User: How does an antibody grip a surface where greasy side chains sit right beside charged ones? The target is a LysR family transcriptional regulator from Pseudomonadota, a class of proteins that control genes by binding DNA. The binder is an antibody Fv, numbered sequentially along each chain.

Target sequence, possibly one domain of the protein: MSRRQLPPLHALRVFETAARAESLSAAAQELSITHGAVSRQIALLEDWLGQTLFVRQGQRNVATDHARAFAAEISAAFDRIDDAAVRFGKAPQTRIVRVNAQTTLAMHWLIARLPAFHAAYPDVQVVVTTSSSADPAFRGCLLYTS

Starting heavy-chain and light-chain variable domains: VH: QVQLQESGPGLVAPSQSLSITCTVSGFSYNAYVINWVRQPPGKGLEWLGMIASRGRTFYNSALKSRLSISKDNSKSQVFLKMNSLHTDDTARYYCARDVNYSLGYWGQGTTLTVSS VL: DIVLTQSPASLSASVGETVTITCRASGNVGDLLAWYQQKQGKSPQLLVYYATNLADGVPSRFSGSGSGTQYSLKINSLQPDDFGSYYCQHDIDEEDTFGGGTKLEIK

Predicted structure:
């Protein structure tokens, strides 16, 4: 495999946050760093890519449509990394309870009660399945509490 | 292929101002990020500031009130200006191009002596 | 501001030895750490970027390692051309910071 050409992970994390935030100042607050630190990381990322990611609109810097598409791809990649870490070593602090709801009525009954259950047991995560079969479409139907 | 060359006055009296020019060549593309770094005789490296491809500037906070970085893309030149010089500003001054979040290309540097 | 502390400040070694230079950051710099070599009378040259990636043309006897706040530059089988000063640097916040340097001298 050839070596990957990637910017630093910190730069991608700052960019993703900035692209979805209402302003660079809001992104800085979320990341607990200064506005100047956010601006510098974005300036270096723009140079690395050879592409403009933010443009000035009035008093604010706004992500371009290209930048928002790029941020979506980065978010998906981070989600895949997180999923892998959960599979291979990251132990969740929550307990997982698996519930098989074989009827639509049982599923609706269960879902209606999950908010109260989560409030009472915040360290328990409920995973619900709708069938006893190994249906691939239902393998991805998971309910998470956070 | 990428070349950076600093030019400056060499000797300046205290309290006066410095202007050093970094000339950038060897690119077919005009976008670049330039950092300024200095090294006093016998001492380590000190970062002074940066100008990004689109002209945004960033400075060493201890020196910010005395520094100004600008560029002229038509001439491929970046300028460092420093006001109110002290003898402690005696150093070799470098420009360096930022590539991959690091200083991949450096000029030879130019020596500034601040002496009365 | 995140401060970089290099150790040792100076180091004597013989050709063929293996040496390790360390850089400790006062806060997490992640993968935004670089190493530079400066030979006497010359400009600095990039050795390592992203904490572990060798710059083009740098021999494989150089290696960078570390994460978070602890980083190292290792030089295997020292050659005469390796003597000089070494600096770490980060650019994680609004301004860059260099370490104080490590002078590597021939024994």
């Amino acid at each position: 495999m050839s070596r990957r050409q990637l910017p630093p992970l910190h730069a991608l994390r700052v960019f993703e946050t900035a692209a979805r935030a209402e302003s660079l100042s809001a992104a800085a607050q979320e990341l607990s760093i200064t506005h100047g630190a956010v601006s510098r990381q974005i300036a270096l990322l723009e140079d690395w890519l050879g592409q403009t990611l933010f443009v000035r609109q009035g008093q604010r810097n706004v992500a371009t449509d290209h930048a928002r598409a790029f941020a979506a791809e980065i978010s998906a990649a981070f989600d895949r990394i997180d999923d892998a870490a959960v599979r291979f070593g990251k132990a969740p602090q929550t307990r997982i309870v698996r519930v098989n709801a074989q009827t639509t009525l049982a599923m609706h009954w269960l879902i209606a009660r999950l908010p109260a259950f989560h409030a009472a047991y915040p360290d328990v995560q409920v995973v619900v399945t709708t069938s006893s079969s190994a249906d691939p479409a239902f393998r991805g139907c998971l309910l998470y509490t956070s | 292929q990428v070349q950076l060359q600093e030019s400056g006055p060499g000797l300046v009296a205290p309290s006066q101002s410095l202007s050093i020019t970094c000339t950038v060549s060897g690119f077919s593309y005009n976008a670049y990020v330039i950092n300024w770094v200095r090294q006093p005789p016998g001492k380590g490296l000190e970062w002074l500031g940066m100008i990004a491809s689109r002209g945004r500037t960033f400075y060493n906070s201890a020196l910010k009130s005395r520094l100004s970085i600008s560029k002229d893309n038509s001439k491929s030149q970046v300028f460092l200006k420093m006001n109110s010089l002290h003898t402690d500003d005696t150093a070799r001054y470098y420009c360096a191009r930022d590539v991959n979040y690091s200083l991949g290309y450096w000029g030879q540097g130019t020596t500034l002596t601040v002496s009365s | 501001d995140i401060v970089l502390t290099q150790s040792p400040a100076s180091l004597s070694a013989s050709v063929g030895e293996t040496v390790t230079i360390t850089c400790r950051a006062s806060g997490n710099v992640g993968d935004l750490l670089a190493w530079y070599q400066q030979k006497q009378g010359k400009s600095p040259q990039l050795l390592v970027y992203y904490a572990t990636n060798l710059a083009d043309g740098v021999p494989s006897r150089f290696s960078g390692s570390g994460s978070g706040t602890q980083y190292s530059l290792k030089i295997n089988s020292l050659q005469p051309d390796d003597f000089g000063s070494y600096y770490c640097q980060h650019d994680i916040d609004e301004e860059d910071t260099f370490g104080g340097g490590t002078k590597l001298e021939i024994k």

Advisor: The target offers a nonpolar patch, with P7, P8, A11, L44, L45 and W48, bordered by charged R40, E46 and D47. A binder has to cover the first without stranding or clashing with the second. In the starting design, heavy-chain Y101 lies on the patch, heavy-chain R54 pairs with target E46, and light-chain D96 pairs with target R40. All of this, structures and outcomes alike, is computed; no experiment has tested it.

User: What does heavy-chain V33I + Y101F do to the strength of the complex?

Advisor: It strengthens it by a large margin, the model predicts, so this design becomes the parent. In CDR-H1, I33 keeps V33's contact with target D47 and adds L44. In CDR-H3, F101 gives up Y101's H-bonds to the backbone of Q41 and L45 but still covers P8, A11, L44 and W48, and now L45 too. A likely reason is that a purely nonpolar ring suits this greasy patch better, though the two mutations are not separated.

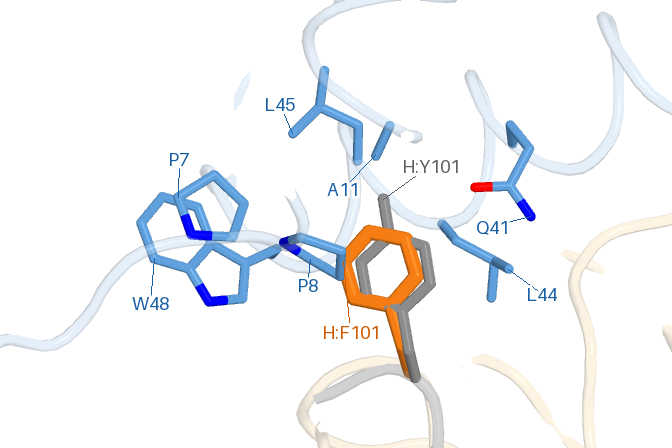
Heavy-chain Y101F, old side chain gray and new one orange, among target residues P8, L44, L45 and W48 in blue. Here and below, any dashes link polar atoms that lie close in one sampled model; only those that persist from model to model count as bonds in the text.

User: Would it be possible for you to tell me how binding shifts, if at all, with heavy-chain F58I + D98L?

Advisor: It is predicted to shift downward, so the parent stays. In CDR-H2, F58 lies against target S39 and R40, while I58 reaches only R40. In CDR-H3, D98 sits near target D47, acid facing acid; L98 removes that and touches L44 instead. Heavy-chain M50 also loses its contact with R40. Isoleucine's smaller, non-aromatic surface may cover R40 less well, but the pair hides each mutation's share.

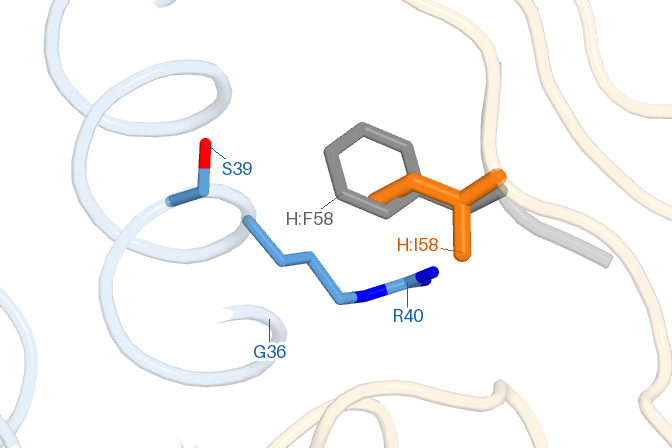
Heavy-chain F58I beside target residues S39 and R40.

User: Determine whether heavy-chain S53D + F58Y retains, exceeds, or falls short of the parent's binding.

Advisor: It falls far short in the predictions, and the parent is kept. Both positions are in CDR-H2: S53 only grazes target D47, and F58 covers S39 and R40. The model cannot place this variant reliably, so there are no new contacts to read. D53 would bring a second negative charge toward D47, a plausible source of repulsion, but F58Y may contribute as well.

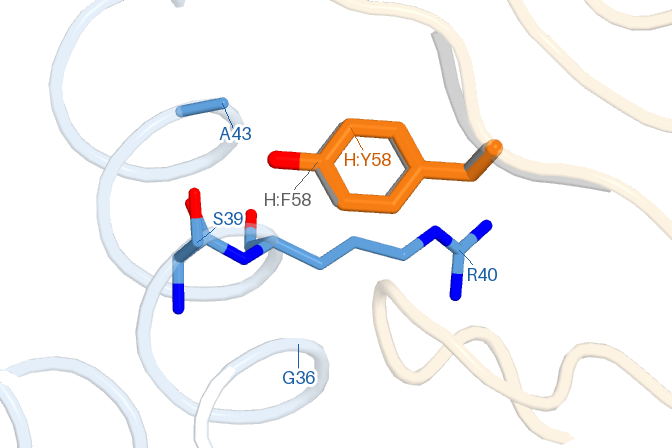
Heavy-chain F58Y, laid onto the parent's pose, near target residues S39, R40 and A43.

User: If heavy-chain A31V + light-chain E95N were the only difference from the parent, would binding remain the same?

Advisor: No, it would be expected to decrease, so the parent stands. A31, in CDR-H1, has only a slight contact with target D47, and V31 has the same. E95, in CDR-L3, has only a slight contact with R40, and so does N95. Elsewhere, heavy-chain W47 gains packing on R40, and light-chain D31 gains an H-bond to the backbone of L9. These contacts don't explain the loss.

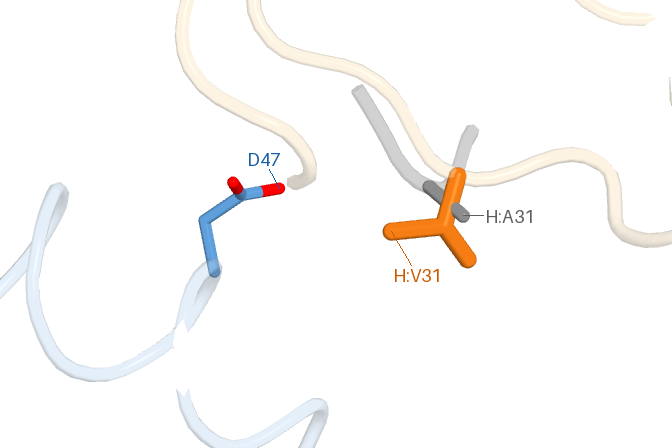
Heavy-chain A31V near target residue D47.

User: True or false: with heavy-chain N100R + light-chain L32Y, the binder no longer binds the target as well as the parent.

Advisor: True; it is predicted to bind far less well, and the parent remains. N100, in CDR-H3, H-bonds to target W48, and L32, in CDR-L1, packs against P8 and H10. With both replaced, no dependable pose emerges. Each newcomer is larger, and R100 also adds charge, so crowding is a reasonable suspicion, but the blame can't be divided.

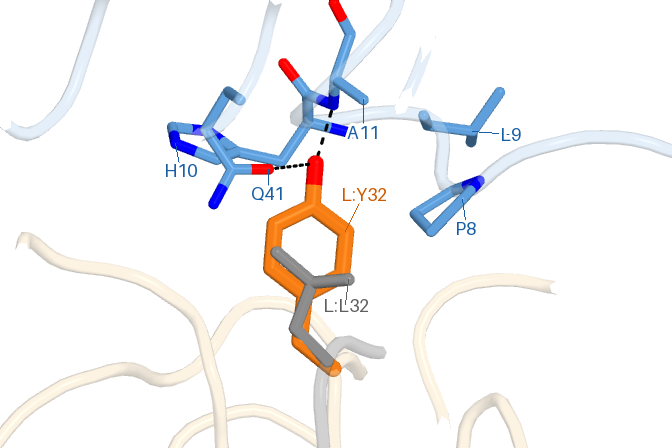
Light-chain L32Y near target residues P8 and H10.

User: What does light-chain I92V do to the strength of the complex?

Advisor: It weakens it, by prediction, and the parent carries on. I92 sits in CDR-L3 and packs against target H10. V92 makes only slight contact with H10 and Q41. Valine is one carbon shorter, which probably leaves H10 less well covered. As a single mutation, this one gives a clean reading.

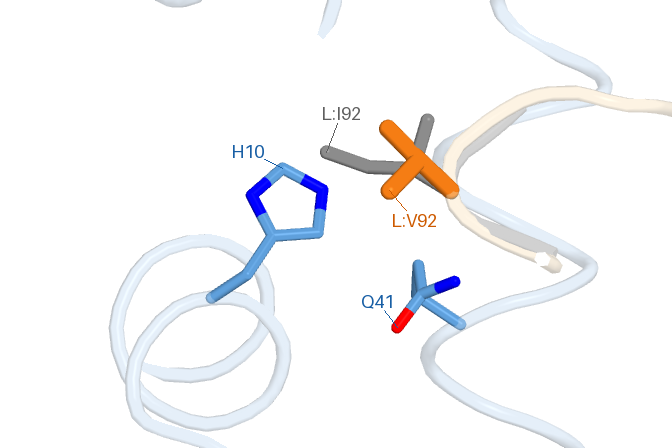
Light-chain I92V near target residues H10 and Q41.

User: Would it be possible for you to tell me how binding shifts, if at all, with heavy-chain M50W + light-chain I92L?

Advisor: It shifts sharply downward in the predictions, so the parent is unchanged. M50, in CDR-H2, packs against target R40, and I92 against H10. The variant has no trustworthy pose, so neither W50 nor L92 can be assigned contacts. Tryptophan is much bulkier than methionine and may not fit, but the two mutations are not tested apart.

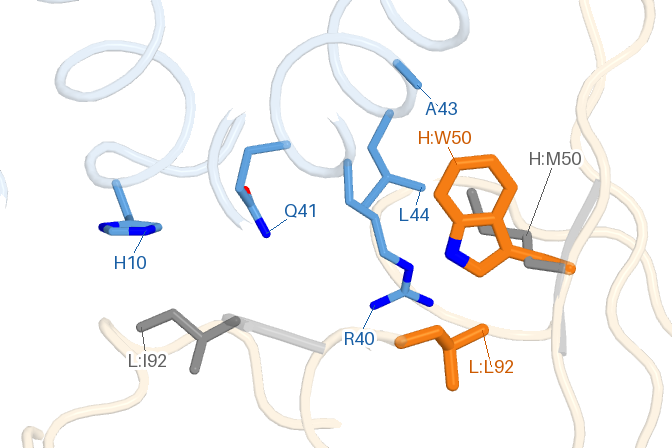
Heavy-chain M50W and light-chain I92L, laid onto the parent's pose, near target residues H10, R40 and L44.

User: Determine whether heavy-chain R97Y + F101Y retains, exceeds, or falls short of the parent's binding.

Advisor: It falls far short, the model predicts, and the parent holds. Both sit in CDR-H3. R97 just brushes target D47, while F101 covers P8, A11, L44, L45 and W48. No reliable pose comes back for the variant. Y101 returns a polar hydroxyl to the greasy patch, in keeping with the gain seen when V33I + Y101F removes it, but losing R97's positive charge near D47 could matter too.

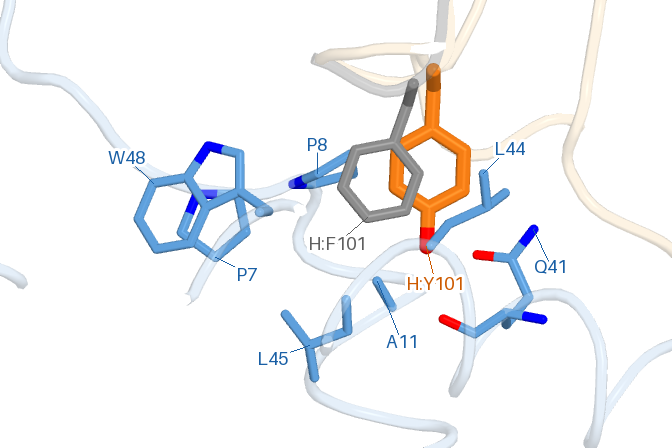
Heavy-chain F101Y, laid onto the parent's pose, among target residues P8, A11, L44 and W48.

User: If heavy-chain F101M + light-chain D31L were the only difference from the parent, would binding remain the same?

Advisor: No, a large decrease is predicted, so the parent stays in place. F101 covers the nonpolar patch, and D31, in CDR-L1, packs against target P8. The variant's pose is too uncertain to show what replaces those contacts. Methionine is nonpolar but lacks a flat aromatic ring, which may be what the patch favors; D31L remains a possible culprit.

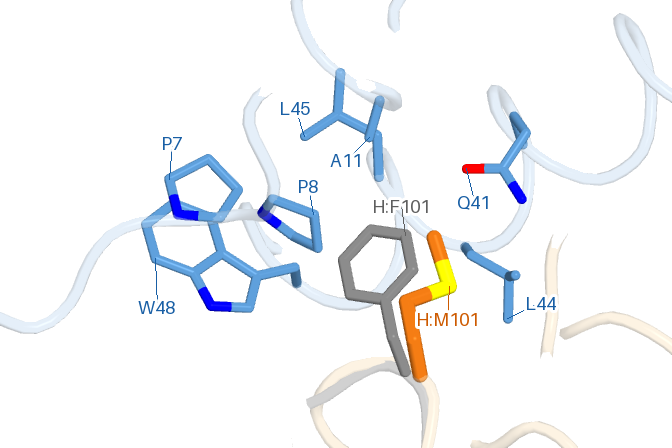
Heavy-chain F101M, laid onto the parent's pose, among target residues P8, A11, L44 and W48.

User: True or false: with heavy-chain D98T + S102A, the binder no longer binds the target as well as the parent.

Advisor: False; it is predicted to bind better, and it becomes the new parent. Both mutations are in CDR-H3. D98 holds its negative charge close to target D47, whereas T98 is neutral and lightly touches L44 and D47. S102 has no lasting target contact, and neither does A102. Relief of the repulsion at D47 is the likeliest reason, although S102A is never tested alone.

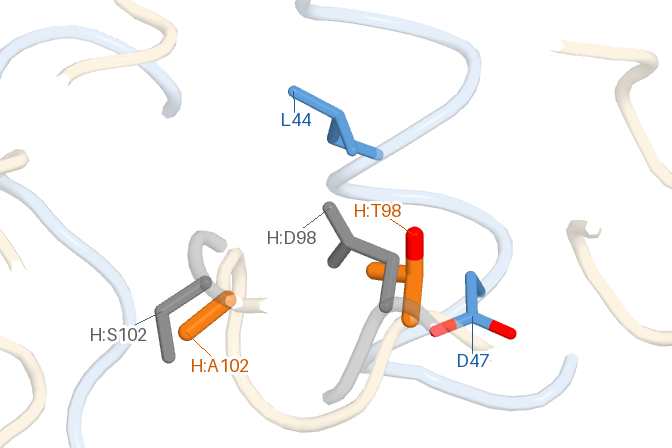
Heavy-chain D98T and S102A near target residues L44 and D47.

User: What does light-chain D31N + D91P do to the strength of the complex?

Advisor: It weakens it greatly in the predictions, and the parent is retained. D31 packs against target P8, but N31 touches nothing consistently. In CDR-L3, D91's backbone H-bonds to Q41; P91 loses that and merely skims R40 and L44. Light-chain I92 loses its backbone H-bond to Q41, and L32 its contact with H10. Heavy-chain M50 gains L44 and F58 gains A43, without making up the difference. Proline's rigidity may disturb the loop, but the pair is not separated.

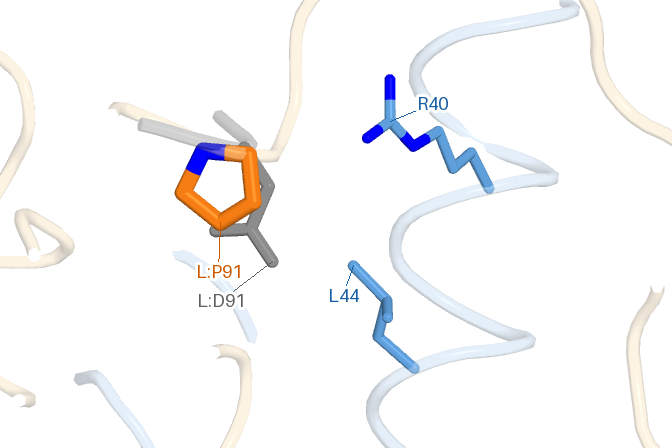
Light-chain D91P near target residues R40 and L44.

User: Would it be possible for you to tell me how binding shifts, if at all, with light-chain D96S?

Advisor: It is predicted to shift upward, so this design becomes the parent. D96, in CDR-L3, forms a salt bridge with target R40. S96 barely reaches R40, but light-chain D91 now forms a salt bridge with it instead. One nearby acid may be enough to satisfy R40's single positive charge.

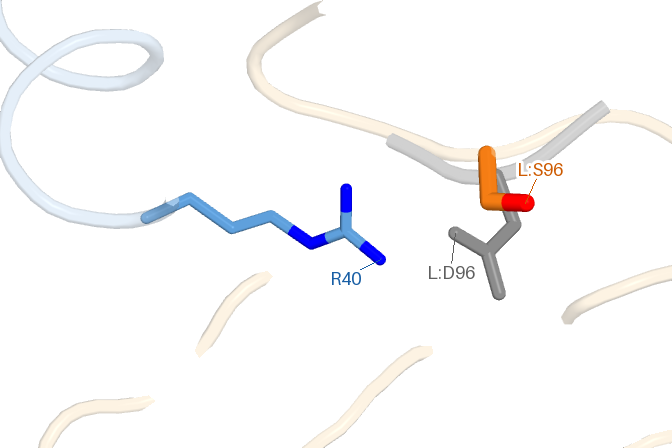
Light-chain D96S near target residue R40.

User: Determine whether light-chain G30H retains, exceeds, or falls short of the parent's binding.

Advisor: It retains it, as far as the model can tell, and the parent is not replaced. G30, in CDR-L1, has no stable target contact, while H30 packs against target H10. In exchange, light-chain D31 loses its packing on P8 and E94 its H-bond to T34. The gain and the losses plausibly cancel.

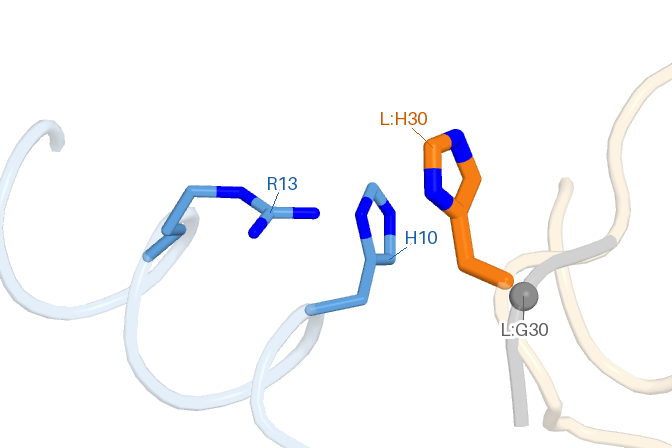
Light-chain G30H near target residues H10 and R13.

User: If heavy-chain R54A + light-chain D31G were the only difference from the parent, would binding remain the same?

Advisor: Yes, it would be expected to remain about the same, and the parent is kept. R54, in CDR-H2, has a salt bridge with target E46, packing on T52 and an H-bond to the backbone of F54; A54 has no stable contact. D31's packing on P8 also disappears with G31. Charged groups must shed water to pair, so the salt bridge may add little overall.

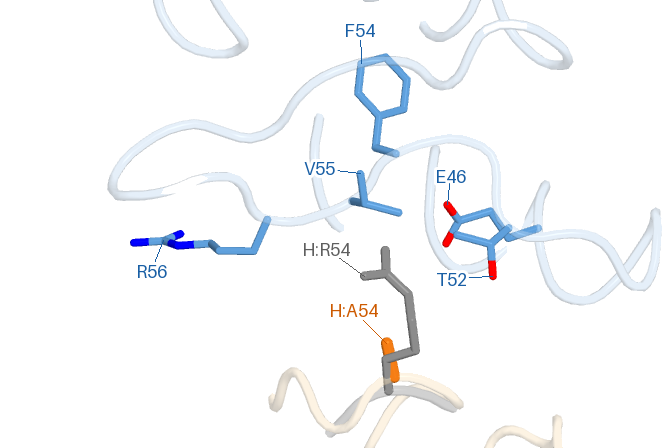
Heavy-chain R54A near target residues E46, T52 and F54.

User: True or false: with heavy-chain A31T, the binder no longer binds the target as well as the parent.

Advisor: False; it is predicted to bind about as well, though not better, so the parent stays. A31 has only a faint contact with target D47, and T31 has none that lasts. With so little at stake here, a small polar side chain is apparently tolerated.

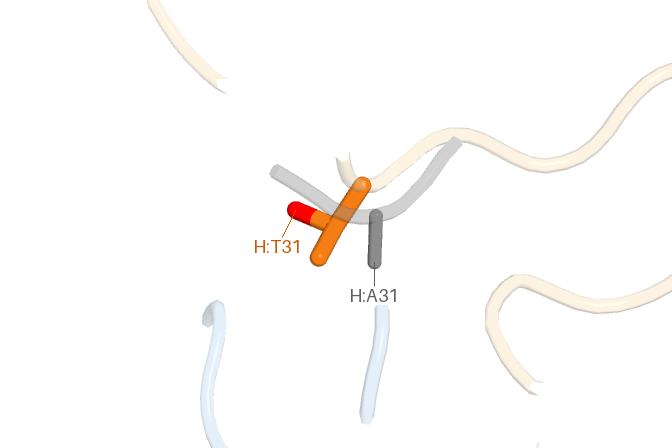
Heavy-chain A31T, with no target residue close enough to be drawn.

User: What does heavy-chain N100E + F101R do to the strength of the complex?

Advisor: It weakens it severely, by prediction, and the parent is not replaced. E100 loses N100's H-bond to target W48. R101 still packs on P8 and L44 and gains an H-bond to Q41, but gives up P7, A11, L45 and W48. Light-chain Y50 loses its H-bond to W48 as well. New contacts from heavy-chain M50, S53 and F58 don't compensate. Placing charge on a nonpolar patch is the probable problem, with the two mutations' shares unknown.

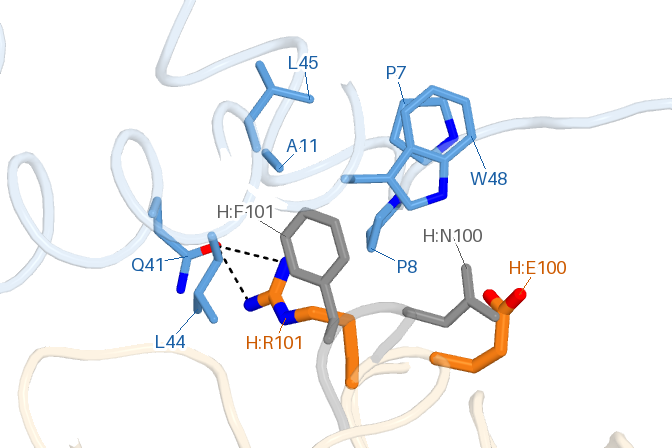
Heavy-chain N100E and F101R among target residues P8, L44, L45 and W48.

User: Which design comes out on top, and what does it carry?

Advisor: The best is the D96S design, which has heavy-chain V33I, Y101F, D98T and S102A plus light-chain D96S. It is predicted to bind far better than the starting design, with a confidently modelled interface.

Final heavy-chain and light-chain variable domains: VH: QVQLQESGPGLVAPSQSLSITCTVSGFSYNAYIINWVRQPPGKGLEWLGMIASRGRTFYNSALKSRLSISKDNSKSQVFLKMNSLHTDDTARYYCARTVNFALGYWGQGTTLTVSS VL: DIVLTQSPASLSASVGETVTITCRASGNVGDLLAWYQQKQGKSPQLLVYYATNLADGVPSRFSGSGSGTQYSLKINSLQPDDFGSYYCQHDIDEESTFGGGTKLEIK

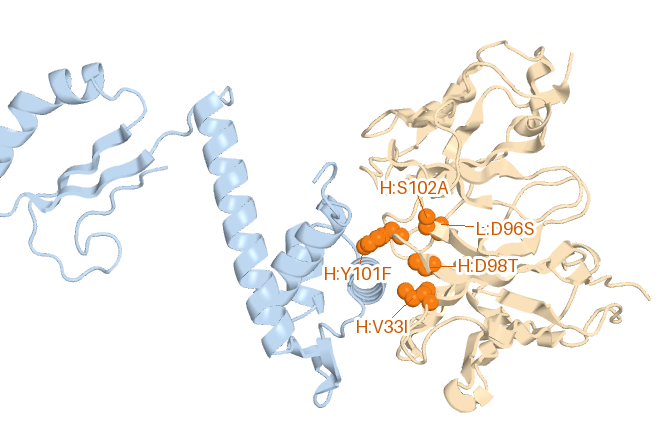
The whole final complex, target pale blue and binder pale orange, with the side chains that differ from the start as orange spheres.

User: So what does this target want from a binder?

Advisor: The predictions favor a flat, nonpolar aromatic at heavy-chain 101, over P7, P8, A11, L44, L45 and W48. Phenylalanine does best there; designs with tyrosine, methionine or arginine all fall far behind, though each carries a second mutation. Isoleucine at heavy-chain 33 comes with the first gain, but its own share is unknown.

Light-chain 92 wants isoleucine against H10, since valine alone costs binding. Keeping heavy-chain M50, F58 and N100 and light-chain L32 is the cautious choice, because every design that changes them loses, always with a partner mutation.

Charge needs placing with care. Near D47, avoid another acid: a neutral threonine at heavy-chain 98 accompanies a gain. R40 does well with light-chain D91 as its acid partner, and D96 is not needed.

Light-chain G30 and heavy-chain A31 tolerate the single changes to histidine and threonine, and R54A + D31G costs nothing notable, so an attractive salt bridge is not always worth defending.